An arginine stood out on one helix of the target, an anti-sigma factor antagonist from the Bacteroidota/Chlorobiota group, placing a positive charge beside a surface rich in leucines and serines. A 70-residue minibinder laid two helices across this site. All structures and binding effects described here were computed, and none was measured in an experiment.

Target sequence: MKYSIDKQERYSLVILHEEKLDTTLAPKLKSELITLHAEGVKNIVLDVSEVKYIDSSGLSSLLVGNRILTEDGGIFVIASPTEHVQKLIKISQLDNVLSILPSREEAIDAVFMNEIENDLNSGDNLN

Starting binder: SREAVRKAPEEVEKYLPRFLRAIEEAKEEFGGDGGPAVQALISLLISLLIDIFIDSLQYNLAKEARRRNQ

The two are predicted to dock like this:
Amino acid sequence: MKYSIDKQERYSLVILHEEKLDTTLAPKLKSELITLHAEGVKNIVLDVSEVKYIDSSGLSSLLVGNRILTEDGGIFVIASPTEHVQKLIKISQLDNVLSILPSREEAIDAVFMNEIENDLNSGDNLN
Amino acid sequence: SREAVRKAPEEVEKYLPRFLRAIEEAKEEFGGDGGPAVQALISLLISLLIDIFIDSLQYNLAKEARRRNQ
């Protein structure tokens, strides 16, 4: 599986360099997301701008990432989906389950907004 | 292990009403039963539910194993 990981202080950026997120790739993506979370990564931005096709296995891998990170108070943000990928997520009624943003920059902003919300909810006296 | 198996259907139940809504909306958009387009969506969502079940079972079992090793 071709991908790159850019580890930052508050998130990891995972960029898929594959045109298809299907049964040949989805198990590897699930394994990588689990590994990153086990290493302490709390927030992941998954850049899917190169992905032109997704099937049920691909959708399941996104749900795995979402479950793992959100159960631990982090977020999993899908960035830059192509028209086909975005349409399939919407027709499957997953567009309000998954965090989806049209650009990498907006996805990174969502990470920082989630961290601010977590600080306020944890009882930190920020105001 | 019994708890892990019991919890996997709970994750499927979380998504099932959502997928039933998706099928109903597709039928309305494509005029009644929708023919090939609605059937393709049904097939995709069935496969996705199976994957959700398998993934949830594997996740719950791995989580149990970690707790026992701690």

The binder's first helix ran along the target loop containing Gln93 and Leu94, while its second reached from target Ile91 to that arginine, Arg67. Each mutant was made from, and compared with, the best binder so far, called the working design.

The first mutant changed arginine 18 to lysine, alanine 22 to threonine and leucine 48 to alanine, and it ranked worse. Lys18 kept the hydrogen bonds to the target loop but lost contact with Val97, and Thr22 reached target Ile91. On the second helix, Ala48 no longer touched target Leu59 or Ser60. Lost packing was a plausible cause, although no substitution was isolated.

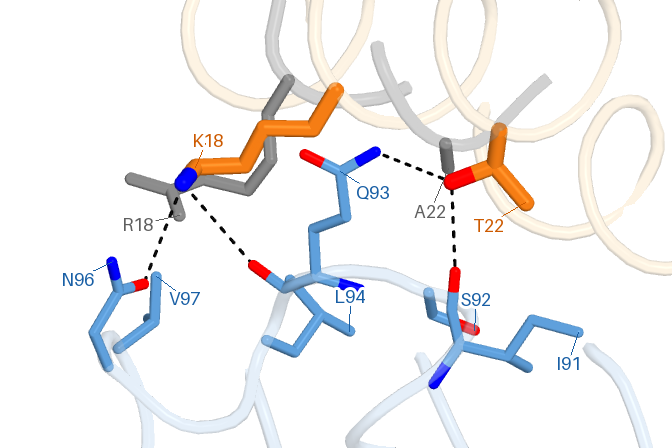
Arginine 18 to lysine and alanine 22 to threonine near target Ile91, Gln93 and Val97, with old side chains gray, new ones orange and target residues blue. Here and below, any dashes link polar atoms that lie close in one sampled model; the text goes by what most predictions agree on, which may be fewer bonds.

Changing proline 9 to methionine, alanine 37 to glutamate and serine 47 to glycine was predicted to improve binding. Positions 9 and 37 made no lasting target contact, and position 47 only grazed target Ser56, before and after. The contacts did not explain the gain, but all three substitutions entered the working design.

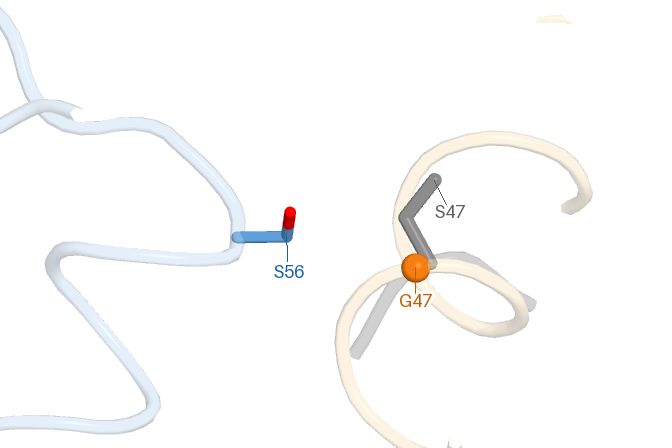
Serine 47 to glycine beside target Ser56.

Aspartate 51 to leucine, on the second helix, ranked better. The aspartate had rested against target Ser60 alone, whereas leucine also covered target Ser56 and Ser57. A nonpolar side chain probably fitted this uncharged patch without the cost of stripping water from a carboxylate. Leu51 was kept.

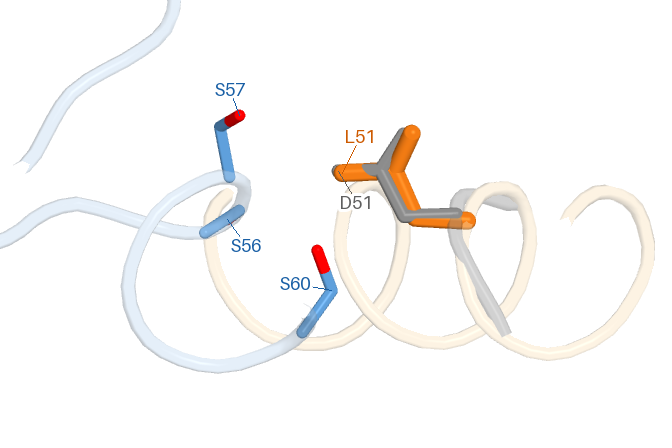
Aspartate 51 to leucine beside target Ser56, Ser57 and Ser60.

A mutant combining arginine 18 to glutamate, leucine 41 to valine and aspartate 55 to glycine ranked far worse. It could not be placed reliably on the target, so only the old contacts offered clues. Arg18 had hydrogen-bonded to the target loop, Leu41 had touched target Ile91, and binder Asp55 had formed a salt bridge with target Lys30, which glycine cannot do.

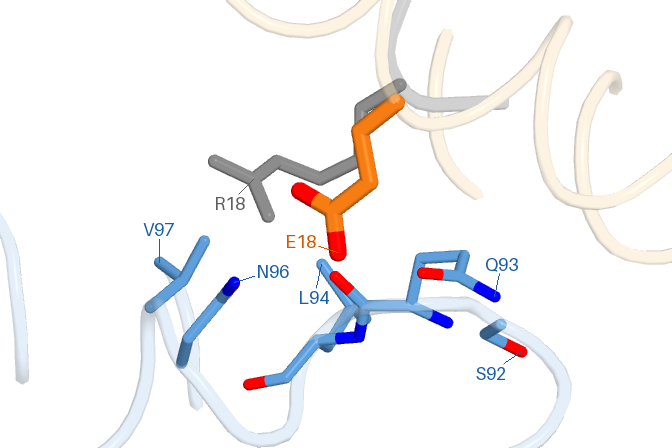
Arginine 18 to glutamate, overlaid on the earlier design's pose, near target Gln93, Asn96 and Val97.

Together, glutamate 11 to aspartate, isoleucine 50 to proline and asparagine 60 to histidine were predicted to improve binding. Glu11 had only brushed target Arg67, and Asn60 had no stable contact in the working design. Now Asp11 formed a salt bridge with that arginine and His60 hydrogen-bonded to it. Engaging it from both helices may have helped. Pro50 made no lasting contact, and proline usually strains a helix, so its contribution was unclear. All three were carried forward.

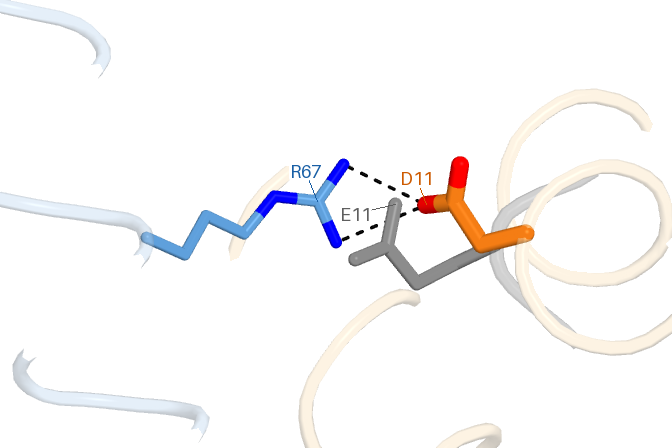
Glutamate 11 to aspartate beside target Arg67.

The next mutant, with leucine 44 to phenylalanine, leucine 45 to phenylalanine and leucine 51 to histidine, ranked worse. Phe44 kept the leucine's neighbours but lost a backbone hydrogen bond to target Ser56, and His51 also lost contact with that serine. Closer packing of Phe45 against target Ser92 apparently did not compensate.

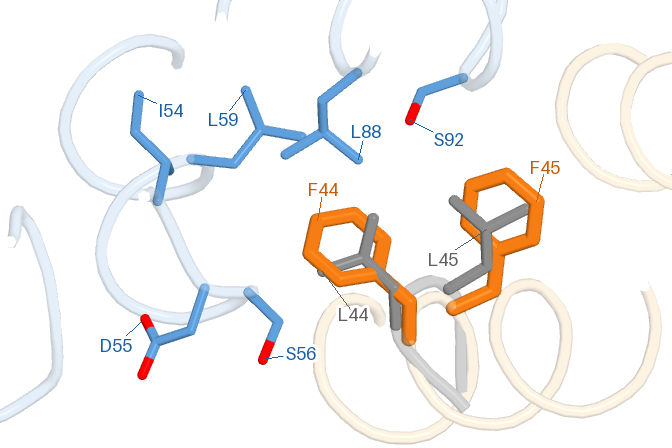
Leucines 44 and 45 to phenylalanine near target Ser56, Leu59, Leu88 and Ser92.

Arginine 21 to tyrosine, glycine 47 to asparagine and leucine 48 to phenylalanine were jointly predicted to impair binding severely. Tyr21 settled against target Gln93, and Asn47 stayed peripheral. Phe48 gave up target Ser56 for Leu63 and Leu94, while binder Phe19 and Glu25 lost their contacts with the target loop. The larger ring may have crowded the first helix.

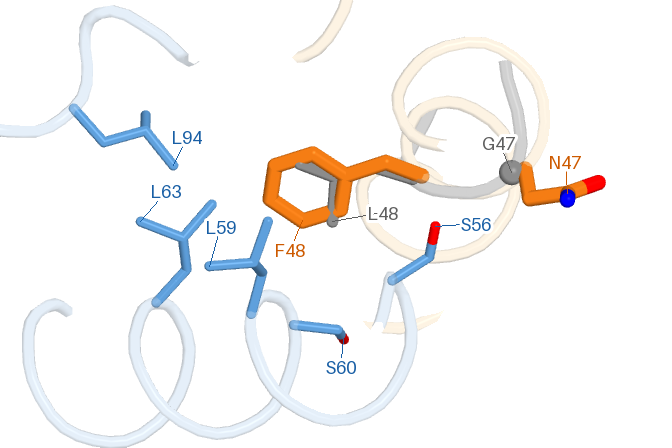
Leucine 48 to phenylalanine and glycine 47 to asparagine near target Ser56, Leu59, Leu63 and Leu94.

With arginine 21 to glutamate, leucine 44 to arginine and aspartate 55 to glutamate, the binder ranked far worse. No dependable arrangement of the complex emerged. Leu44 had nestled against target Leu59 and Leu88, a likely poor home for a charge, and lengthening binder Asp55 may have disturbed its pairing with target Lys30.

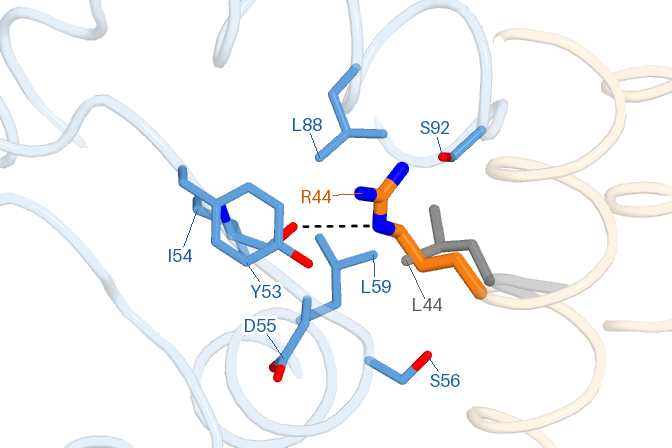
Leucine 44 to arginine near target Ser56, Leu59 and Leu88.

Arginine 21 to threonine left the ranking essentially unchanged. Both side chains merely skimmed target Gln93, consistent with a position at the edge of the interface, and the working design kept Arg21.

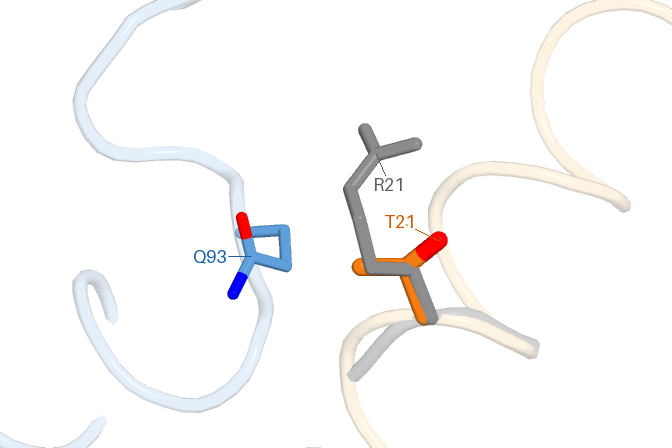
Arginine 21 to threonine beside target Gln93.

Valine 5 to threonine also ranked about the same and was not adopted. Neither residue, early in the first helix, made lasting contact with the target.

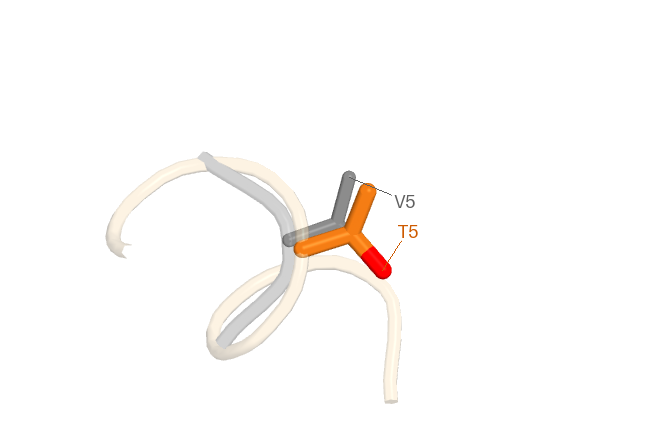
Valine 5 to threonine, with no target residue close enough to draw.

Changing glycine 47 to glutamine made little difference to predicted binding. Despite its length, glutamine gained nothing beyond the same glancing contact with target Ser56, and Gly47 stayed.

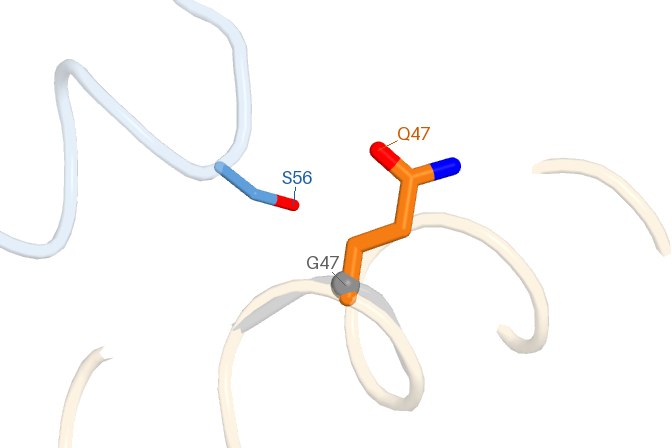
Glycine 47 to glutamine beside target Ser56.

The combination of leucine 44 to glutamate, leucine 48 to valine and leucine 51 to serine was predicted to impair binding greatly, and its position on the target was uncertain. These leucines had formed a ridge on successive helical turns, each touching target Ser56. Charged, shorter and polar replacements presumably dismantled that nonpolar surface.

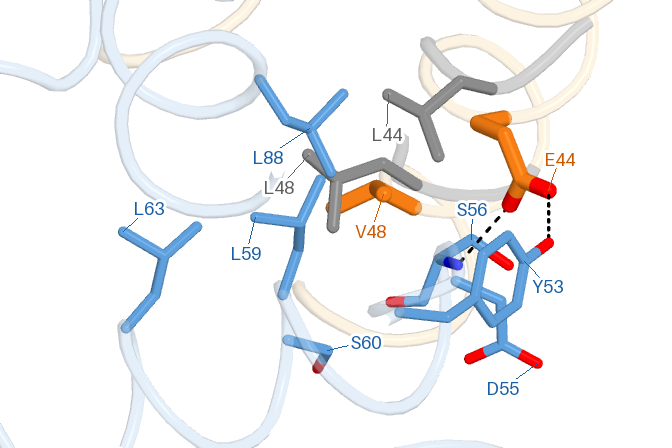
Leucine 44 to glutamate and leucine 48 to valine near target Ser56, Leu59, Ser60 and Leu88.

On its own, arginine 18 to alanine ranked worse. The arginine had hydrogen-bonded to target Asn96 and the backbone of Gln93 while lying against Gln93 and Val97. Alanine hardly reached the loop, suggesting that this position benefited from a long hydrogen-bond donor.

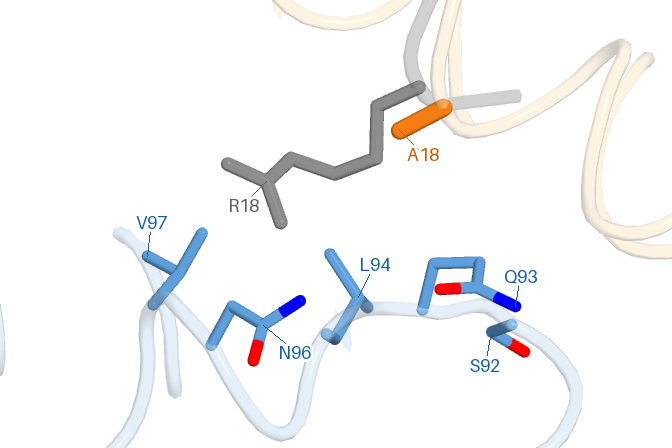
Arginine 18 to alanine near target Gln93, Asn96 and Val97.

A mutant carrying lysine 27 to aspartate, leucine 45 to phenylalanine and leucine 51 to histidine was predicted to impair binding. Position 27 lay outside the interface. Phe45 again met target Ser92 and His51 again lost target Ser56, while binder Phe19 parted from target Leu94. The recurrence cast suspicion on Phe45 and His51 without separating their effects.

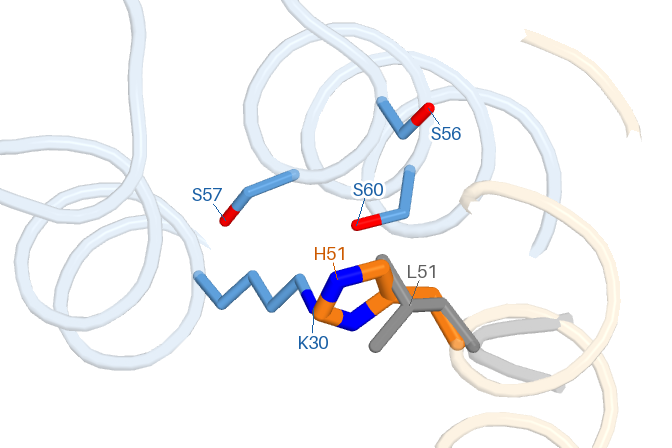
Leucine 51 to histidine near target Lys30, Ser56, Ser57 and Ser60.

Changing phenylalanine 19 to methionine, aspartate 55 to serine and serine 56 to glutamine gave a binder that ranked far worse and had no trustworthy placement. The original residues had respectively touched target Leu94, paired with target Lys30 and hydrogen-bonded to target Arg67. Every mutant that replaced binder Asp55 fared this badly, though each carried other substitutions too.

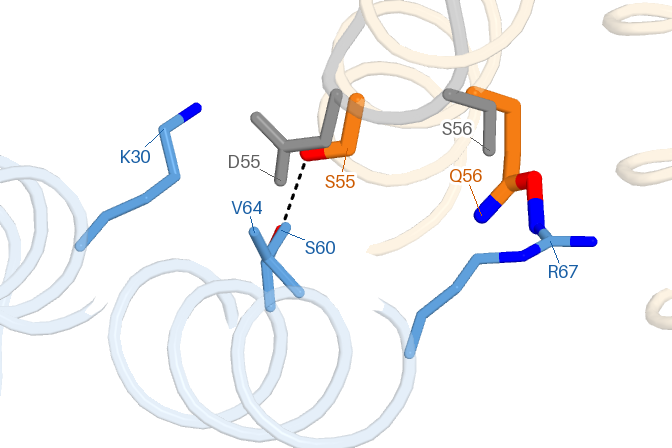
Binder aspartate 55 to serine and serine 56 to glutamine near target Lys30, Val64 and Arg67.

Glutamate 13 to arginine, serine 43 to leucine and leucine 51 to aspartate together ranked worse. Neither Arg13 nor Leu43 held a target contact. Asp51 retreated to target Ser60 alone, and binder Leu44 lost its backbone hydrogen bond to target Ser56. Given the earlier single substitution at position 51, the return to aspartate was the likeliest cause.

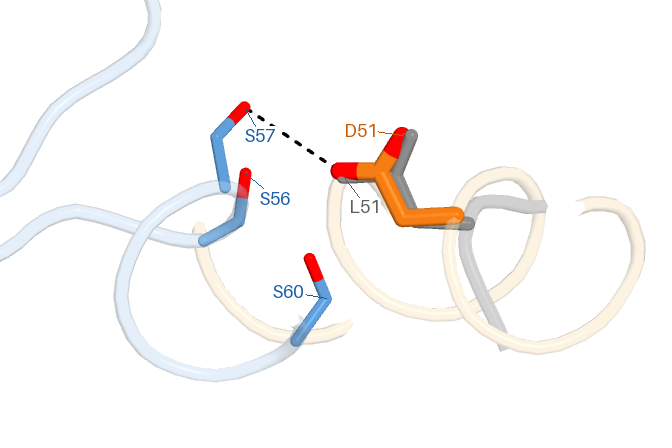
Leucine 51 to aspartate beside target Ser56, Ser57 and Ser60.

The best design overall carried Met9, Asp11, Glu37, Gly47, Pro50, Leu51 and His60. It ranked far better than the starting binder, and its interface was predicted with confidence.

Final binder: SREAVRKAMEDVEKYLPRFLRAIEEAKEEFGGDGGPEVQALISLLIGLLPLIFIDSLQYHLAKEARRRNQ

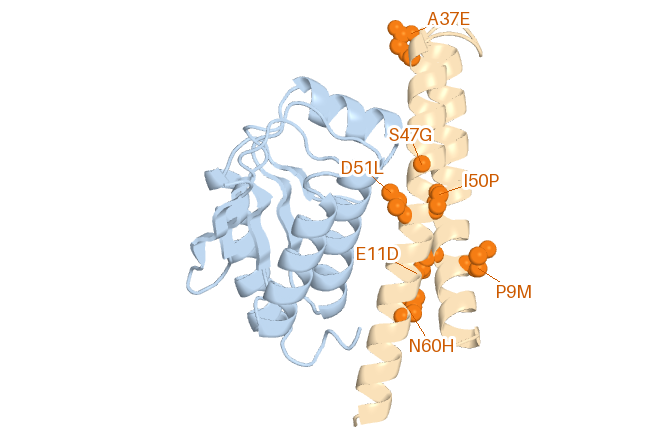
The final complex, with the target pale blue, the binder pale orange and side chains that differ from the start as orange spheres.

For this target, the predictions favored a ridge of binder leucines at positions 44, 48 and 51, with the clearest evidence for Leu51. Binder Tyr15, Phe19 and Ile52 extended the packing over target Leu63 and Leu94. Around this core, the favored polar residues were Arg18 for the target's Gln93 loop, binder Asp55 for target Lys30, and binder Asp11, Ser56 and His60 for target Arg67, beside which Tyr59 also lay.

The predictions argued against cutting Arg18 back to alanine, replacing binder Asp55, or putting aromatic, charged or smaller residues into the leucine ridge, although the latter two lessons rested mostly on combined substitutions. Binder positions 5, 21 and 47 tolerated the single substitutions tried.